Editing a nanobody against an AfsR/SARP family transcriptional regulator

An arginine sits between two valines near the start of the target chain, a long, charged side chain among small, greasy ones. The target is an AfsR/SARP family transcriptional regulator from an unclassified Streptomyces, possibly just one domain of it, and the binder is a 124-residue nanobody. All structures and binding outcomes here come from computation, not measurement.

Target: MLGPVRVLGADGQEVPLGPPQQRAVLAVLLLQEGCSISYDALVDAVWDSQPPRYVRNVVQKRVSGLRRFLGDAVDLTRAGGGLRLTA

Starting nanobody: QVQLVESVGGLVQPGDSLRLSCAASGPFFDYLAMAWFRQVPGKEREFVSHITTDGSTLYADSVEGRFTISRDSAKRTVYLQMNTLAPEDTAAYYCAAAVPFYYRGPLLFIFISWGQGTLVTVSS

Structure prediction before any mutation:
Amino acid sequence: MLGPVRVLGADGQEVPLGPPQQRAVLAVLLLQEGCSISYDALVDAVWDSQPPRYVRNVVQKRVSGLRRFLGDAVDLTRAGGGLRLTA
Amino acid sequence: QVQLVESVGGLVQPGDSLRLSCAASGPFFDYLAMAWFRQVPGKEREFVSHITTDGSTLYADSVEGRFTISRDSAKRTVYLQMNTLAPEDTAAYYCAAAVPFYYRGPLLFIFISWGQGTLVTVSS
């Protein structure tokens, strides 16, 4: 499970990118940028062995939030049974 | 996951030097930007310095010229050399690790891990 995820600019100022789990999903997708990551691998990276009930719905909600914040700055697509982020 | 463990800080006199280290466990060290922040009780945590994967550095104005950040990939460790310490440098110092995000607009750092913090006290 990732620790608290903060997003800062190069000048050290905080940049809001949504709630904590949404920032955690972004962090995992960036670590795997350009590669498809399965939903199971994403869940393991964000929640380790303690996923919430209905975790796929939670993931979809966080992905929708990321698309809203990032707009066309990234390409966030479904690929096979998982997700890929390309920036 | 990345875990960060800072060295023990200390109590020093004005003008003294102190070197902090931060050991990283887990994968990805070579892909992470590393940073130091500090926090005086009752105040916001403030940026001190960062070092990118290519070795580029940035310092807060208050520490530039006195503090030096460096990294050692073989040891998976980041250092903060603090010279000419003054009482205003008294704070809890935190090591942090970030994924850089280079897409359009300003460079962002996605901080994924933080150390527990280590206290540095410079007596007055």

Numbering runs sequentially along each chain, with no antibody scheme. Edits are always in the binder, and target residues are marked as such. Each mutant is made from, and compared with, the working design, the best one so far.

F28W enlarges an aromatic residue in CDR1. The starting nanobody has no dependable pose, so its contacts are unknown. Is this mutant predicted to bind less or more avidly?

Prediction: About equally avidly. The pose stays uncertain, and F28 is retained.

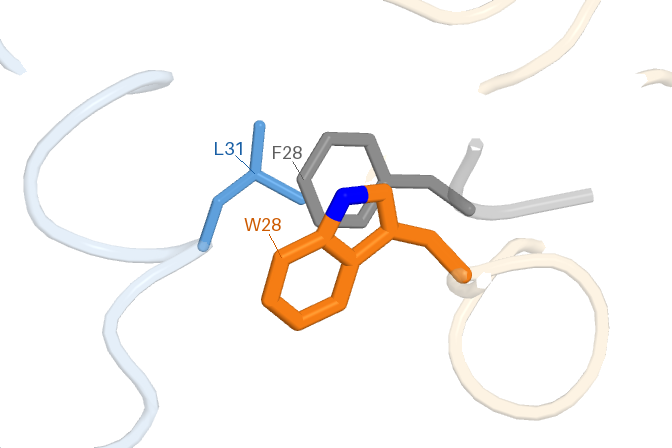
F28W near target L31, with the old side chain gray, the new one orange and target residues blue. These views use one predicted model apiece and draw its polar contacts as dashes; the description keeps to bonds found in a majority of the models.

V99I/F101V/I110P changes three hydrophobic CDR3 residues whose partners are likewise unknown. What verdict would you give it?

Prediction: Unfavourable; binding goes down, and the edits are dropped. No clear pose emerges to explain why, though proline does remove a backbone hydrogen-bond donor.

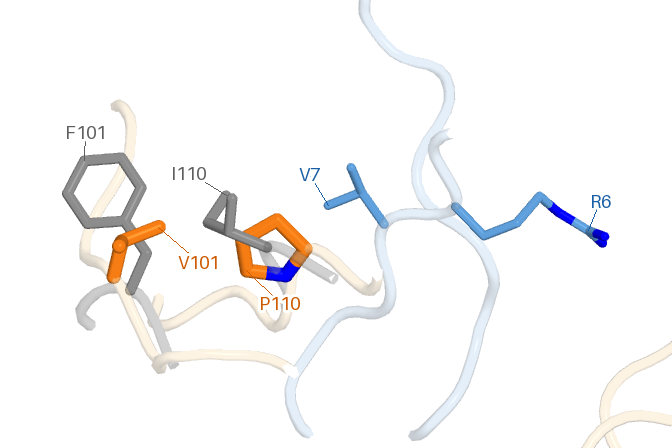
I110P and F101V near target R6 and V7, with the old binder laid onto the new pose.

Y103R/L108G puts a charge and a glycine into CDR3, again at positions with no established contacts. Is it expected to increase affinity?

Prediction: No; a decrease is expected, and the start stands. Losing hydrophobic surface may matter, but there is no reliable interface to inspect.

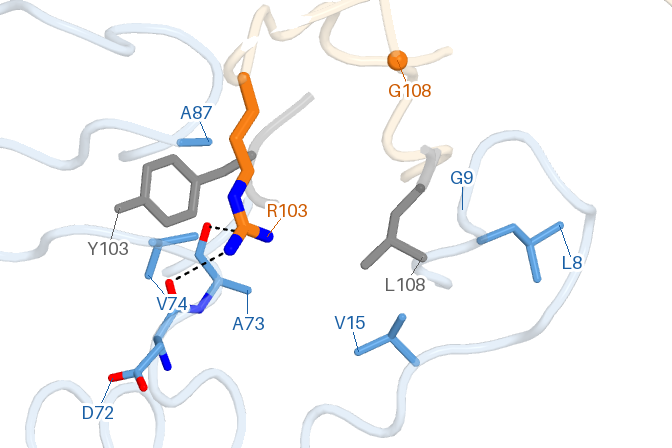
Y103R and L108G with target L8, V15, A73 and V74.

L58H/Y103D/F109H makes one CDR2 and two CDR3 positions more polar, none with a known partner. Does it leave the target more firmly bound in the model?

Prediction: No, less firmly. The mutant is discarded, and its unsettled pose singles out none of the three edits.

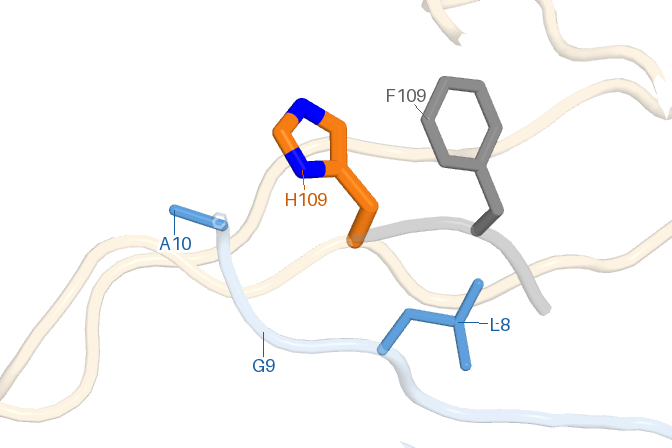
F109H beside target L8, G9 and A10.

Y103N/F109Y swaps one ring for a small amide and adds a hydroxyl to another, both still unplaced on the target. Should we expect less or more avid binding?

Prediction: Less avid, so the start remains the working design. Again there are no trustworthy contacts to account for the loss.

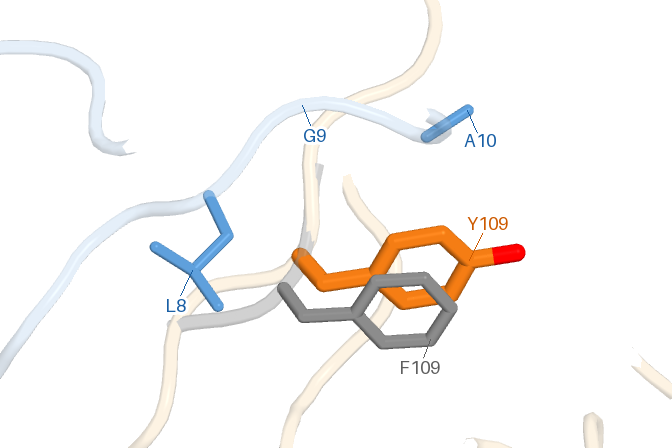
F109Y beside target L8, G9 and A10.

F111Y/I112M adds a hydroxyl to one CDR3 residue and gives its neighbour a flexible, unbranched side chain. Neither has a defined partner so far. What is your verdict?

Prediction: Favourable; binding goes up, and this becomes the working design. A well-defined pose appears. Y111 forms a backbone-to-backbone hydrogen bond with target R6 and rests against target L8, while M112 lies on target helix residues A27 and L31. CDR3 seems to pair with the target's strand while reaching the helix alongside, though neither edit can be credited alone.

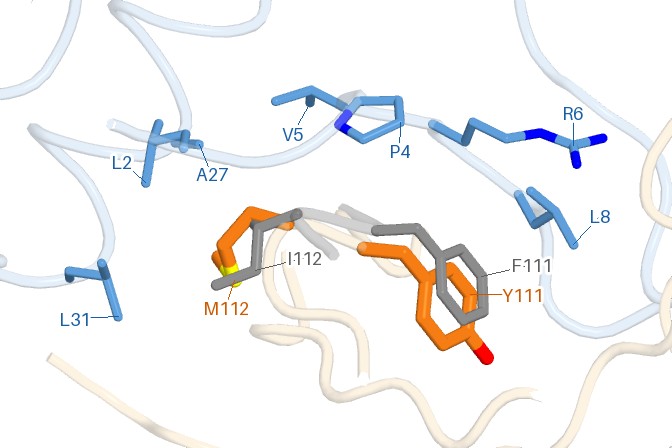
I112M and F111Y with target R6, L8, A27 and L31.

L58F/I110L/Y111F alters L58, which touches target D11; I110, which sits on target V7 and A27; and Y111, paired with target R6. Is a rise in affinity expected?

Prediction: No; a fall is expected, and the edits are set aside. The pose becomes uncertain. Position 110 may prefer a beta-branched residue, which suits strands, or the hydroxyl at 111 may be missed.

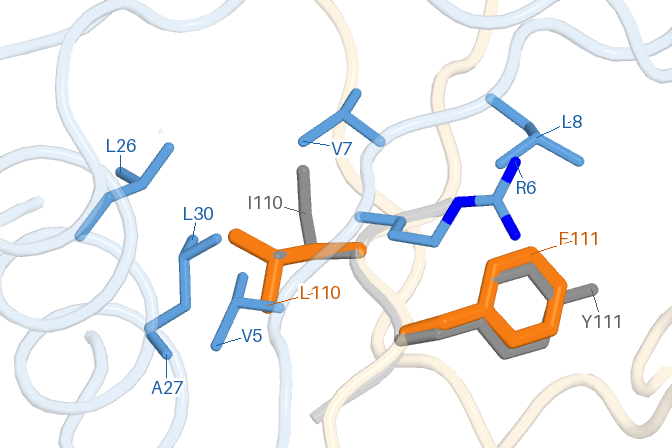
I110L and Y111F with target R6, V7, L8 and A27.

F109Y/Y111G edits two strand-pairing residues. F109 bonds backbone to backbone with target L8 and touches target A10, while Y111 bonds to target R6 and covers target L8. Is the modelled hold firmer?

Prediction: No, it is less firm, and the working design stays. The pose is no longer dependable. Glycine can still make backbone bonds, but it favours strands poorly and has no side chain to cover a leucine.

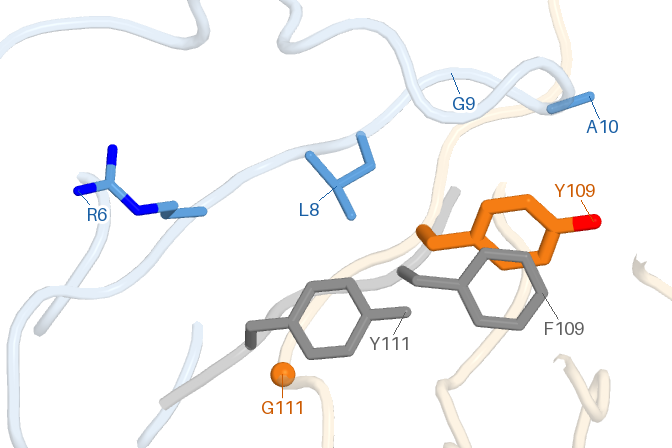
F109Y and Y111G with target R6, L8 and A10.

L108M/F109E/Y111W changes the same pair along with L108, which leans on target V7 and V15. Would you predict less or more avid binding?

Prediction: Far less avid, with no settled pose, and nothing is kept. Glutamate plausibly suits the nonpolar surface around target L8 and A10 badly, and tryptophan may be too bulky.

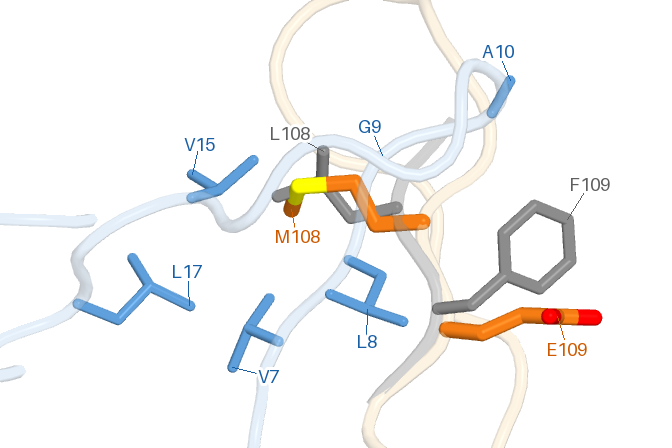
L108M and F109E with target V7, L8, A10 and V15.

F109G/I110V/Y111R rewrites three consecutive residues lying along target R6, V7 and L8. What verdict does it earn?

Prediction: Strongly unfavourable; binding drops a long way, and the mutant is discarded. No reliable pose remains. Removing both rings and bringing an arginine close to target R6 are likelier causes than the modest trim at 110.

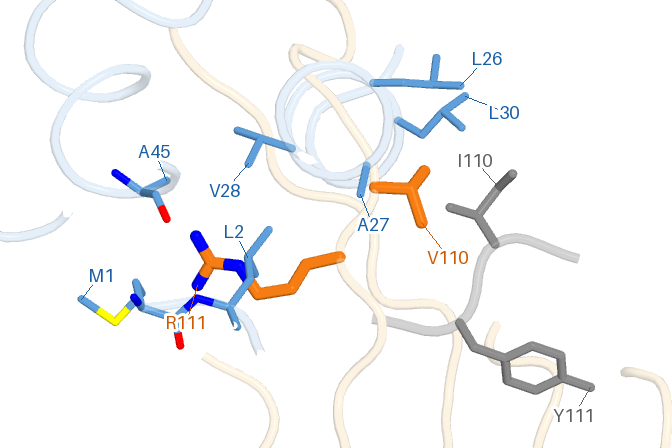
I110V and Y111R near target L2, A27 and L30, with the mutant laid onto the earlier design's pose.

Y31F/Y111F/M112A removes hydroxyls from Y31, which has no lasting contact, and Y111, which covers target L8. It also shortens M112, which lies on target A27 and L31. Is affinity expected to increase?

Prediction: No; a decrease is expected, so the edits go no further. The pose is in doubt, perhaps because alanine cannot reach across the helix. Both mutants with Y111F fare worse, but neither isolates it.

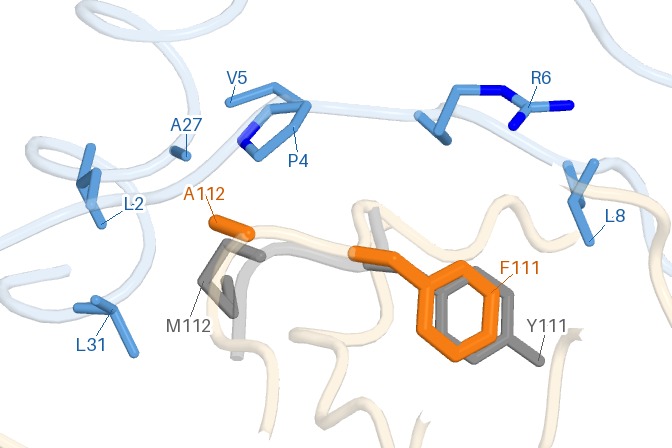
M112A and Y111F with target R6, L8, A27 and L31.

Y103L/F109W/Y111E replaces both strand-pairing aromatics as well as Y103, which nestles against target L17, F69 and L70 and hydrogen-bonds to the backbone of that F69. Is the target held more firmly in the model?

Prediction: No, far less firmly, and the working design stands. The mutant cannot be placed reliably. Leucine has no hydroxyl to offer, and glutamate is probably a poor cover for target L8.

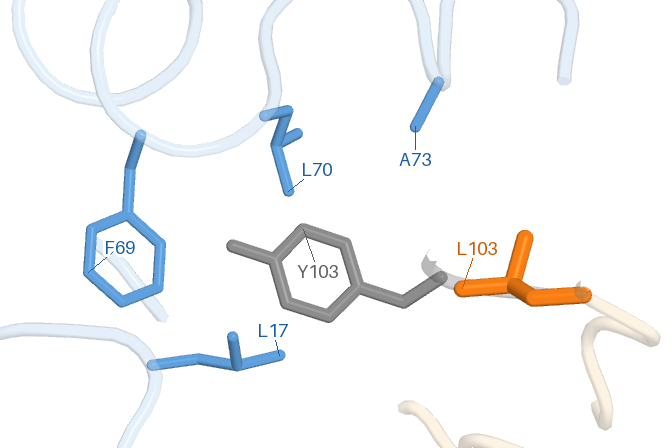
Y103L with target L17, F69, L70 and A73, the mutant laid onto the earlier design's pose.

R104S shortens a CDR3 residue that hydrogen-bonds to the backbone of target F69. Is predicted binding less or more avid?

Prediction: About equally avid, and the edit is not adopted. S104 only grazes target A73. Y103 loses its own bond to target F69 and its contact with target L17, and V99 leaves target L31. These particular contacts appear dispensable.

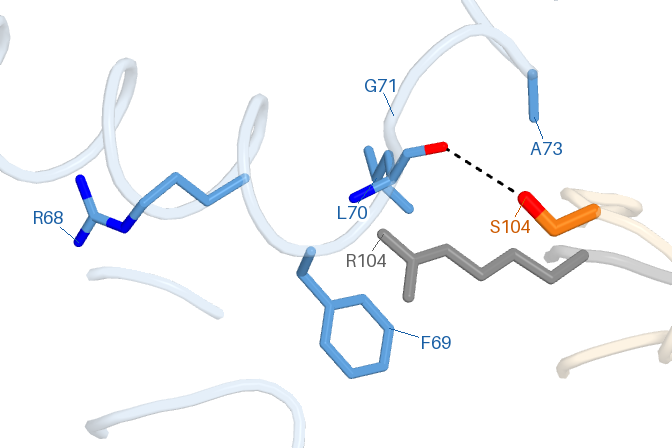
R104S with target R68, F69, L70 and A73.

L58F/L107Y introduces rings at L58, which touches target D11, and L107, whose backbone bonds to that of target A10. What verdict would you give?

Prediction: Neutral; binding is roughly flat, and both leucines stay. F58 meets target A10 and D11, while Y107 loses the bond and merely brushes target L8 to A10. Binder F47 and H50 gain contacts on that loop as V99 and Y103 lose some elsewhere, so the changes may cancel.

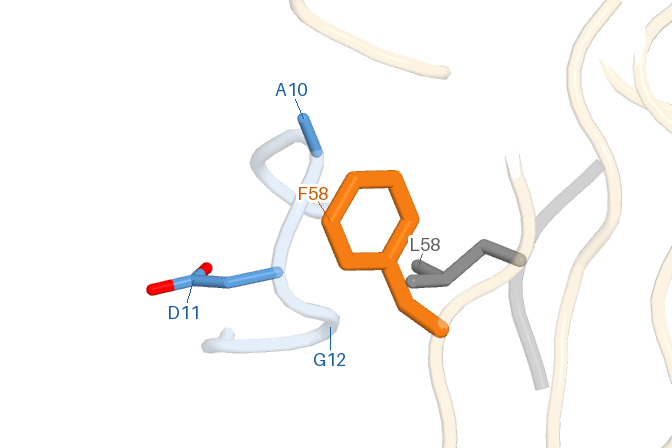
L58F with target A10, D11 and G12.

F101Y/Y103G/Y111V edits three aromatics. F101 sits among target L30, L70, V74 and A87, Y103 against target L17, F69 and L70, and Y111 on target L8. Is higher affinity expected?

Prediction: No; a large decrease is expected, and the mutant is dropped. Its pose is unresolved. Deleting two rings and adding a hydroxyl in greasy surroundings probably undermines several anchors at once.

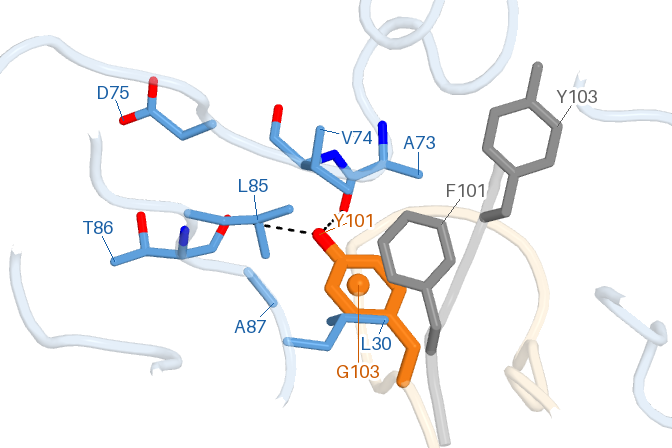
F101Y and Y103G with target L30, A73, V74 and A87.

P106G frees the backbone at a CDR3 position with no persistent target contact. Does it leave the target more firmly bound in the model?

Prediction: Yes, more firmly, and it joins the working design. G106 makes no lasting contact either, so contacts do not explain the gain. Glycine may let the loop turn more easily between Y103 and the paired strand.

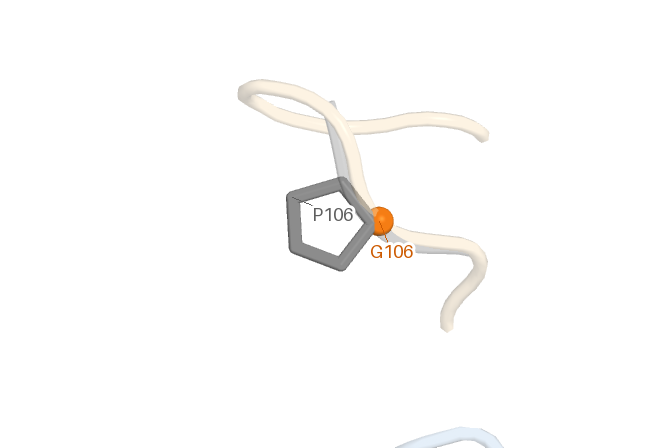
P106G, with no target residue close enough to be drawn.

L58G/I110V removes the side chain touching target D11 and trims the one on target V7 and A27. Do you expect less or more avid binding?

Prediction: More avid, and both edits carry forward. G58 stays clear of the target, while V110 keeps both partners and adds target L30. H50 reaches target A10 and M112 reaches target L2, although L107 loses its backbone bond and W114 its packing on target P4. The smaller residues may let the binder reseat. I110V also appeared in a much weaker prediction, there with both neighbouring rings removed.

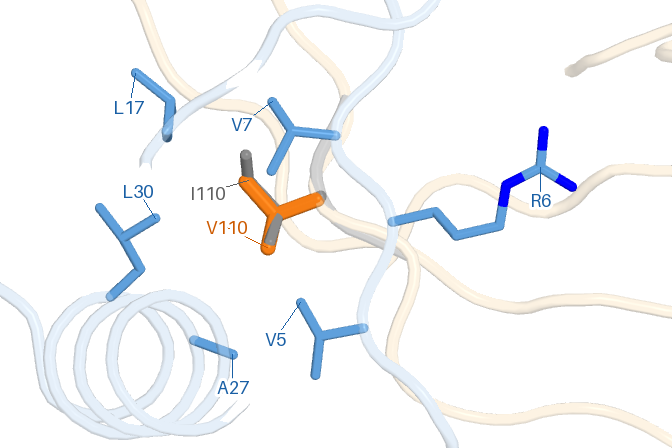
I110V with target V7, A27 and L30.

F28Y/Y31T/L108K changes F28, which rests on target L31; Y31, which has no steady partner; and L108, on target V7 and V15. What is the verdict?

Prediction: Favourable; binding goes up, and this is the new working design. Y28 keeps target L31 and hydrogen-bonds to target Q32, while T31 stays out of contact. K108 retains only target V15, presumably through its hydrocarbon stem. F47 gains target D11 and Y103 gains target V15, as F101 leaves target V74 and A87. The credit cannot be divided among the edits.

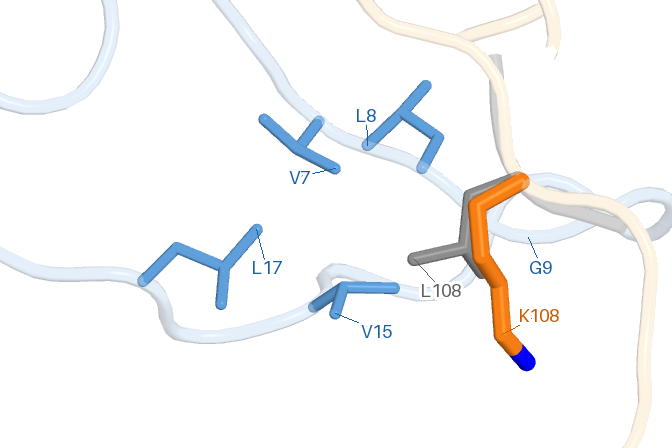
L108K with target V7, V15 and L17.

Y28F/R104L/M112Y edits Y28, with its bond to target Q32; R104, by now without a steady contact; and M112, which touches target L2, A27 and L31 and bonds backbone to backbone with target G3. Is affinity expected to increase?

Prediction: Yes, an increase is expected, and the edits are kept. F28 still meets target L31 but gives up the hydrogen bond, evidently not an essential one. L104 has no lasting partner. Y112 keeps the backbone bond and target L2 and L31, losing target A27, and F47 gains target L8. A broad ring may suit those two leucines, though no mutant tests it alone.

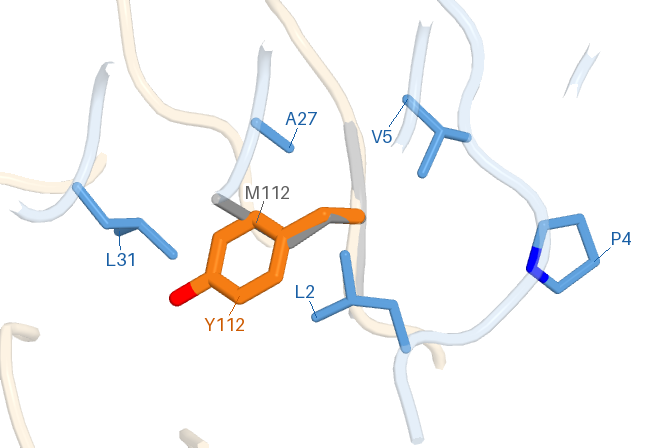
M112Y with target L2, A27 and L31.

This last mutant is the best overall, with a confidently modelled interface and predicted binding far better than the start's.

Final nanobody: QVQLVESVGGLVQPGDSLRLSCAASGPFFDTLAMAWFRQVPGKEREFVSHITTDGSTGYADSVEGRFTISRDSAKRTVYLQMNTLAPEDTAAYYCAAAVPFYYLGGLKFVYYSWGQGTLVTVSS

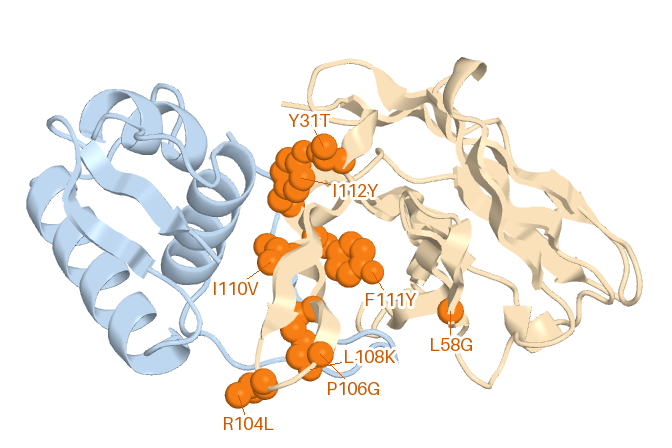
The final complex, with the target pale blue, the binder pale orange and side chains that differ from the start as orange spheres.

The predictions favour a CDR3 that runs along the target's first strand, with binder 109, 111 and 112 bonding through their backbones to target L8, R6 and G3. The preferred side chains are phenylalanine at 109, small beta-branched valine at 110 against target V7 and A27, tyrosine at 111 over target L8, and a large residue such as tyrosine at 112 against target L2 and L31. Framework F37, R45, F47 and W114 support this stretch.

Beside it, the models favour hydrophobic cover for the helices: F28 on target L31, V99 and F101 on target L30, and Y103 among target V15, L17, L70 and A73. Glycine is favoured at 106, while 58 and 104 need no direct contact and 108 accepts lysine.

The predictions argue against charge or glycine at 109 and 111, against replacing Y103, and against proline at 110 or alanine at 112. These warnings all come from combined edits, so they are less certain for any one position than for the pattern as a whole.